The target is the DNA-directed RNA polymerase sigma-70 factor from Clostridiaceae.

Target sequence: METVNFEIYEDSNKINSTQTTVTEFTEIYTAYYKRVFKYICYRIDDQNMAEELCSQVFERIIAKYSSFSKNKMTFEGWIFAIARNTITDYYRKNKRGFHFSLDYIIDIVSSKPSPDELILIEENNSYLFRALAHLSERDRAVVSMKYGAELRNTEIAKLMELSESNVSVILCRSLKKLQKKLIRGGFKYE

Starting minibinder sequence: SDKELLLRVILEIAALEAEAGDPEEARRIFRRAMELHRNGASEEEFRALLRYALRSYERAKRRQ

All structures and binding effects described here are computed predictions, not laboratory measurements.

## Step 1: Arg62

The starting design is our first reference, the best design so far. It has no reliable pose on the target, so its contacts are unknown. We change its arginine 62, in helix 3, to glutamate. Due to this substitution, the predicted interaction is undermined. The variant cannot be placed reliably either, so blaming the charge reversal would be a guess.

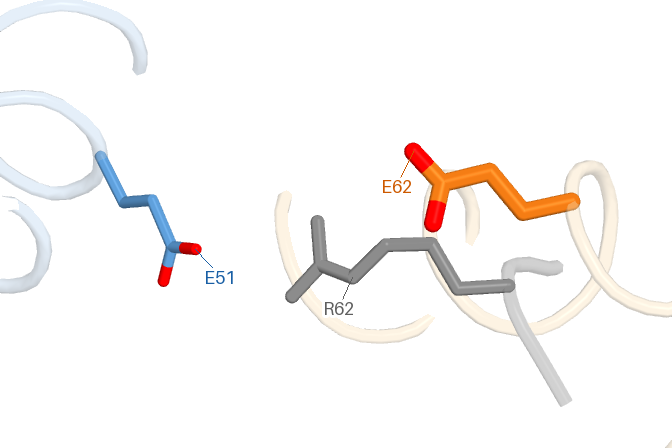
Binder arginine 62 to glutamate near target Glu51, with the old side chain gray, the new one orange and target residues blue. The close-ups each come from a single predicted structure, whose polar contacts are dashed; only those that persist from model to model count as bonds in the text.

## Step 2: Arg51

Also in helix 3, we change arginine 51 to asparagine. This variant is predicted to bind less tightly than the reference. Asparagine gives up both reach and charge, but without a dependable pose we cannot say which matters.

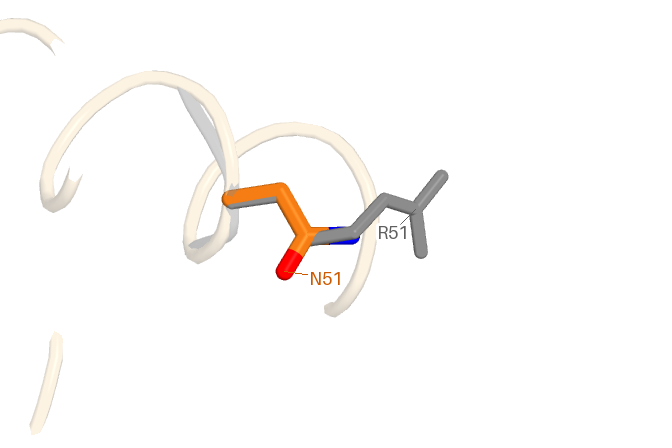
Arginine 51 to asparagine, with the old binder overlaid on the new pose.

## Step 3: Leu6

When the substitution of leucine 6 to alanine enters helix 1 of the reference, modelled binding is weakened. Placement remains uncertain, though the loss of hydrophobic bulk may cost some packing.

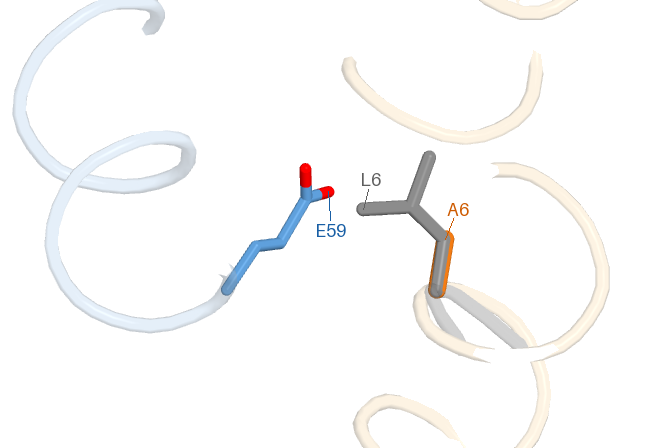
Leucine 6 to alanine near target Glu59, with the old binder overlaid on the new pose.

## Step 4: Arg51

Arginine 51 to lysine keeps the binder's positive charge. Grafting it onto the reference loosens the predicted grip on the target. There are no trustworthy contacts to consult, but the result suggests that charge alone cannot replace arginine here.

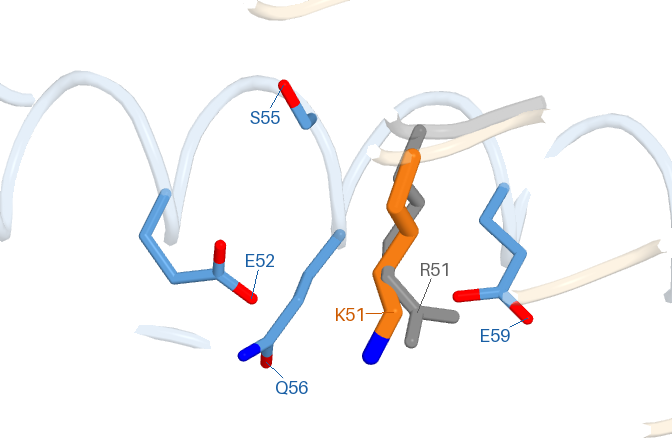
Arginine 51 to lysine, with target Glu52, Ser55, Gln56 and Glu59.

## Step 5: Glu12

Glutamate 12 to tyrosine puts an aromatic ring on binder helix 1. Its computed effect on binding, judged against the reference, is a reduction. The pose is still unresolved, so contacts offer no explanation.

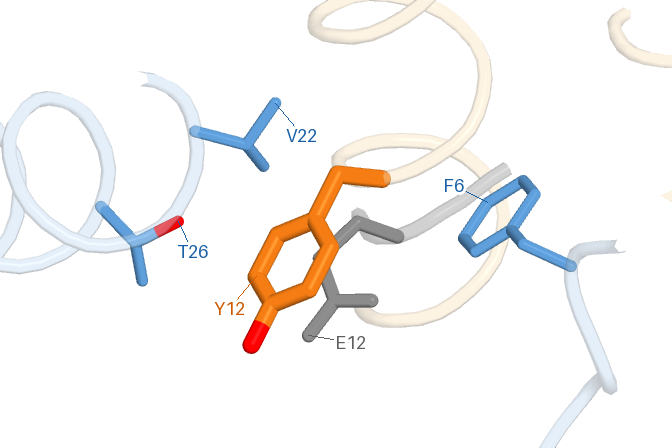
Glutamate 12 to tyrosine, with target Phe6, Val22 and Thr26.

## Step 6: Arg51

Change binder arginine 51 to proline and what you get is a decline in predicted binding, again without a reliable pose. Proline tends to disrupt helices, but since asparagine and lysine also lose ground, the shared cause may be the loss of arginine's guanidinium group.

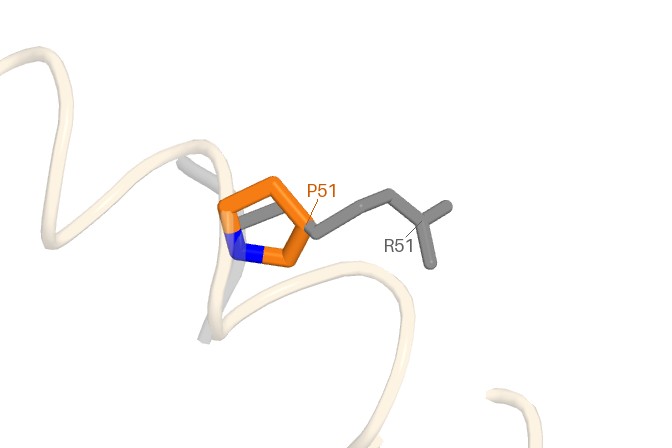
Arginine 51 to proline, with the old binder overlaid on the new pose.

## Step 7: Leu50

Next door in helix 3, we change leucine 50 to proline. The modelled interaction is undermined as a result. No contacts can be assigned, though trading a hydrophobic side chain for a residue that cannot donate a backbone hydrogen bond could disturb both packing and helix.

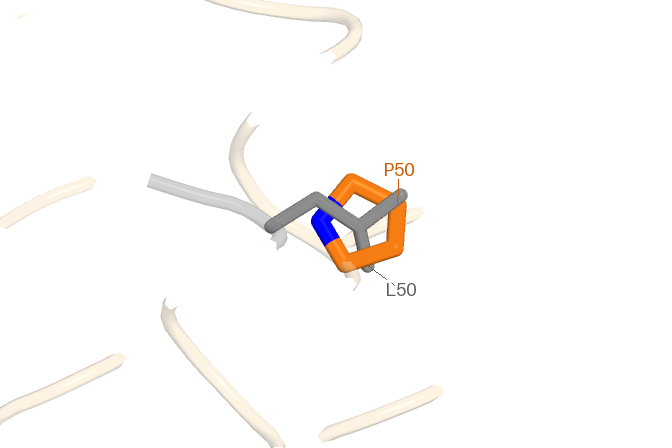
Leucine 50 to proline, with the old binder overlaid on the new pose.

## Step 8: Arg55

Further along that helix, we change arginine 55 to lysine. This variant is expected to bind less tightly than the reference. Its placement is uncertain, so we can only speculate that lysine's shorter reach and fewer hydrogen-bonding options matter.

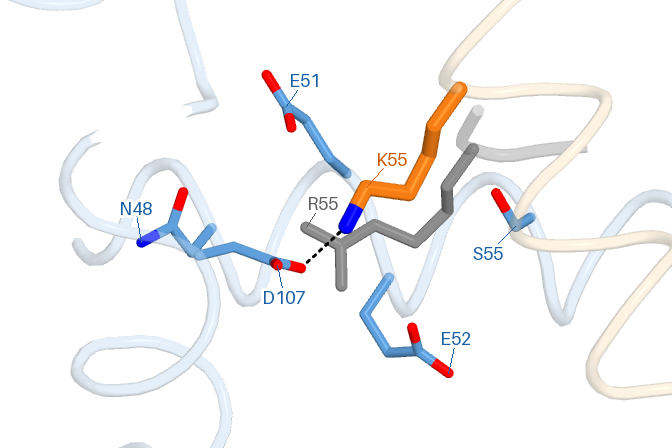
Arginine 55 to lysine, with target Asn48, Glu51, Glu52 and Ser55.

## Step 9: Tyr52

Tyrosine 52 to arginine adds a positive charge to helix 3. When it is introduced into the reference, predicted binding is weakened. Neither design has a pose firm enough to explain why, and the starting design remains the reference.

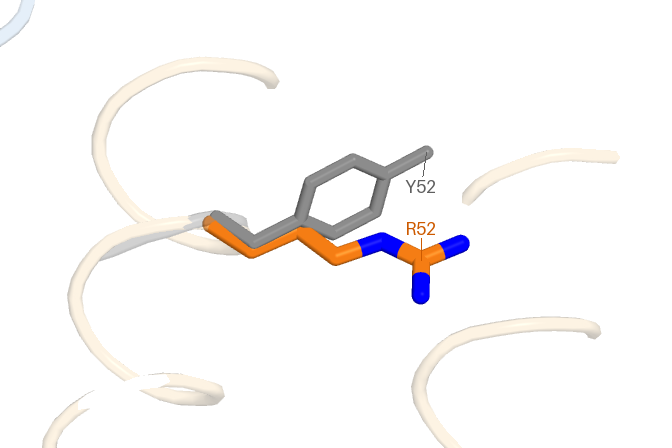
Tyrosine 52 to arginine, with no target residue near enough to show.

## Step 10: Ile13

Isoleucine 13 to phenylalanine exchanges a branched side chain in helix 1 for an aromatic one. Grafting it onto the reference greatly improves the predicted grip.

The binder now takes a defined pose, with Phe13 resting against target Phe25, Thr26 and Tyr29. These residues lie together on one helical face, and a broad, flat ring probably fits this partly aromatic surface better than isoleucine does. We carry Phe13 forward in the new reference.

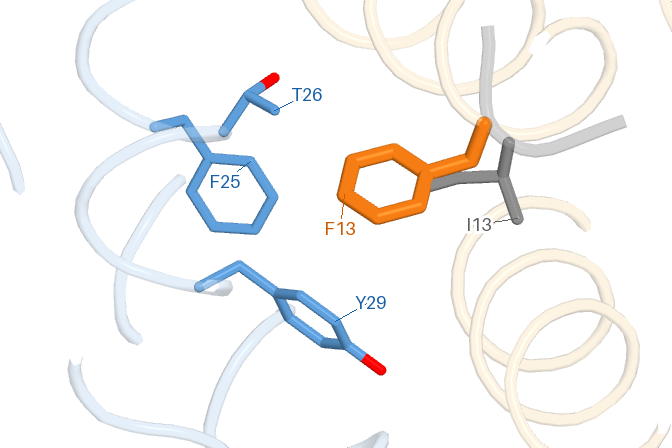
Isoleucine 13 to phenylalanine, with target Phe25, Thr26 and Tyr29.

## Step 11: Glu12

In this reference, binder Glu12 lies against target Val22. We change glutamate 12 to valine. The effect on computed binding is a large reduction, and the pose becomes uncertain.

A hydrophobic neighbor does not always call for a hydrophobic residue. Valine and the earlier tyrosine both lack glutamate's charge and flexible reach, either of which may matter here.

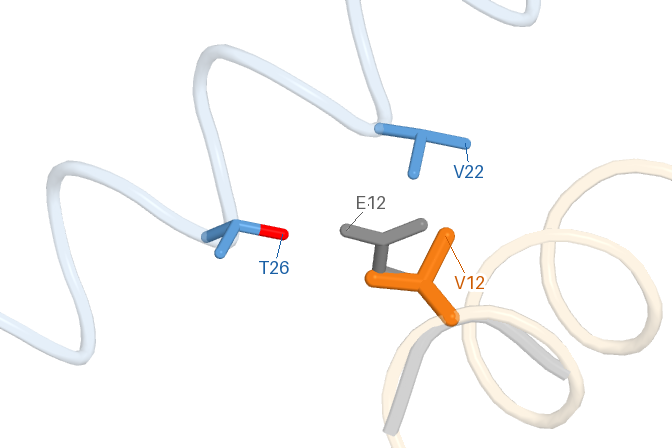
Glutamate 12 to valine, overlaid on the reference pose beside target Val22 and Thr26.

## Step 12: Phe13

Binder Phe13 touches target Phe25, Thr26 and Tyr29. Change phenylalanine 13 to leucine and you get a steep decline in predicted binding. The variant can no longer be placed with confidence. With leucine and isoleucine both falling well short, this patch seems to need the ring's size or shape as well as its hydrophobicity.

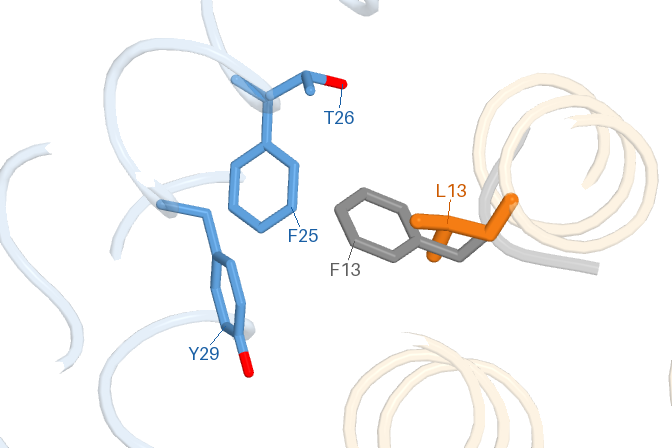
Phenylalanine 13 to leucine, with target Phe25, Thr26 and Tyr29.

## Step 13: Arg47

Binder Arg47, in helix 3, leans on target Glu59 and forms a salt bridge with it. We change arginine 47 to asparagine. Due to this substitution, the modelled interaction is severely undermined, and no reliable pose remains. A short, neutral amide cannot form that salt bridge, which likely explains the loss.

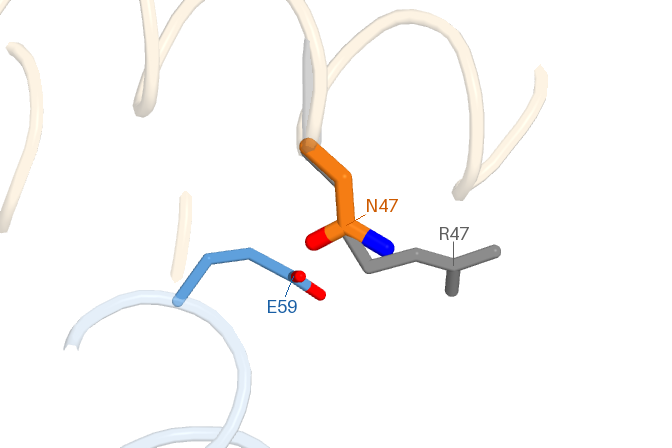
Arginine 47 to asparagine, overlaid on the reference pose beside target Glu59.

## Step 14: Leu6

Binder Leu6 only grazes target Ile62. We change leucine 6 to threonine, and the variant is predicted to bind less tightly than the reference. Thr6 makes no consistent target contact. As with alanine, a smaller, less hydrophobic side chain may give poorer packing, either at the interface edge or within the binder.

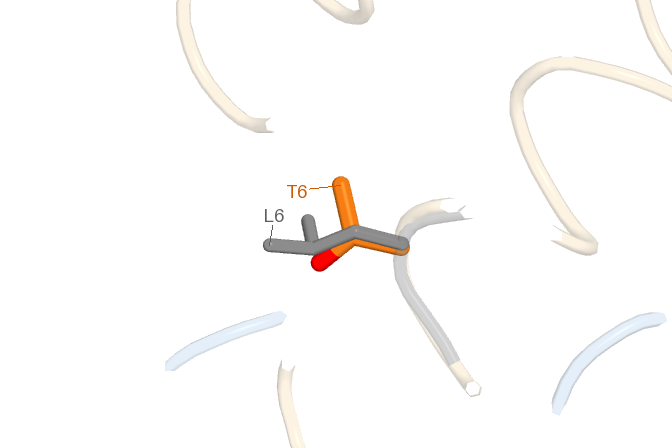
Leucine 6 to threonine, with the old binder overlaid on the new pose.

## Step 15: Leu50

Binder Leu50 sits against target Glu59. When we change leucine 50 to histidine in the reference, predicted binding is sharply weakened and the pose loses its definition. Taken with the proline result, this suggests that leucine's nonpolar shape matters. Even a charged partner such as glutamate has methylene groups to pack against.

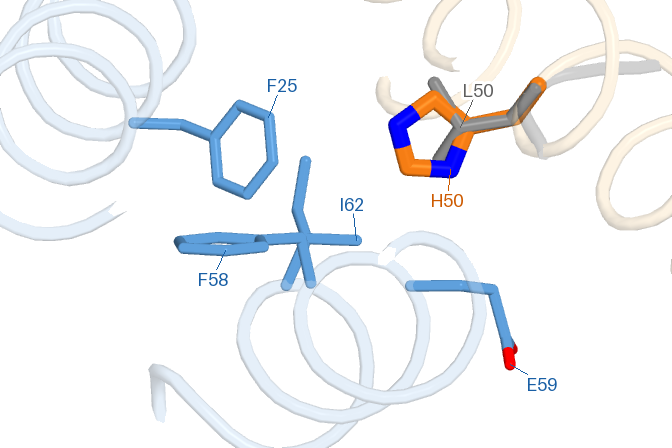
Leucine 50 to histidine, overlaid on the reference pose with target Phe25, Phe58, Glu59 and Ile62.

## Step 16: Arg55

Binder Arg55 contacts target Glu51, Glu52 and Ser55, forming salt bridges with the glutamates. Changing arginine 55 to histidine greatly loosens the reference's computed grip, leaving no dependable pose. Histidine is shorter and mostly neutral. Since lysine also falls short in the starting design, arginine's reach and forked tip probably count alongside its charge.

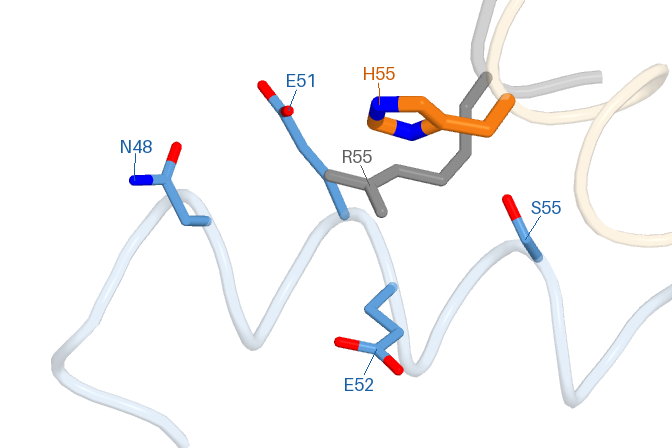
Arginine 55 to histidine, with target Asn48, Glu51, Glu52 and Ser55.

## Step 17: Phe30

Binder Phe30, in helix 2, touches target Val4. We change phenylalanine 30 to glutamate. The effect on predicted binding, judged against the reference, is an improvement.

Glu30 has no persistent target contact, so the contacts do not explain the gain, although the touch on Val4 appears dispensable. We carry Glu30 forward.

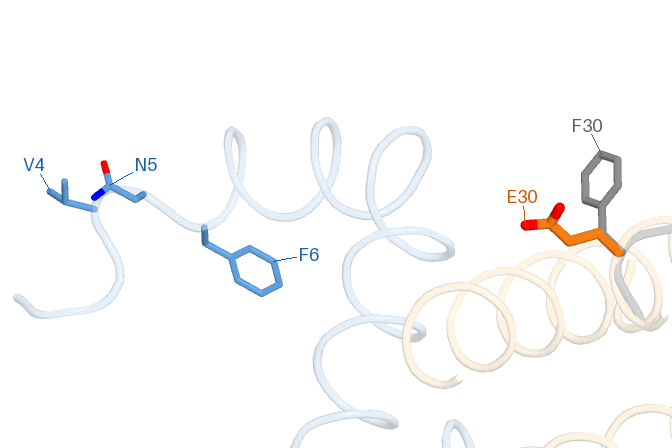
Phenylalanine 30 to glutamate, with target Val4, Asn5 and Phe6.

## What the predictions favor

The best design overall combines isoleucine 13 to phenylalanine with phenylalanine 30 to glutamate. It is predicted to bind far better than the start, through a confidently modelled interface.

Final sequence: SDKELLLRVILEFAALEAEAGDPEEARRIERRAMELHRNGASEEEFRALLRYALRSYERAKRRQ

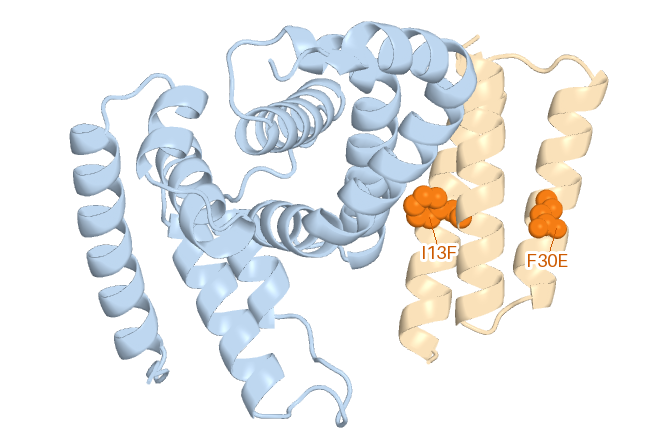
The final complex, with the target pale blue, the binder pale orange, and binder Phe13 and Glu30 as orange spheres.

The predictions favor a binder that matches two kinds of helical surface. On the target's largely hydrophobic patch, they favor phenylalanine at binder position 13, against Phe25, Thr26 and Tyr29, and glutamate at 12, against Val22. In the final model, binder Leu5 and Val9 extend this packing to target Ile62, while binder Leu54, Tyr57 and Glu58 gather around target Tyr29, with Glu58 hydrogen-bonding to it. These five supporting positions are untested by substitution.

The target's acidic patch calls for arginines on binder helix 3. In the final model, Arg47 pairs with target Glu59, Arg51 with Glu52 and Glu59, Arg55 with Glu52, and Arg59 and Arg62 with Glu51. The substitution evidence for binder positions 51 and 62 is less direct, coming only from designs with uncertain poses.

The predictions also favor leucine at binder positions 6 and 50, glutamate over phenylalanine at 30, and tyrosine over arginine at 52. They argue against leucine or isoleucine at 13, valine or tyrosine at 12, proline within helix 3, and shortening the interface arginines or reversing their charge.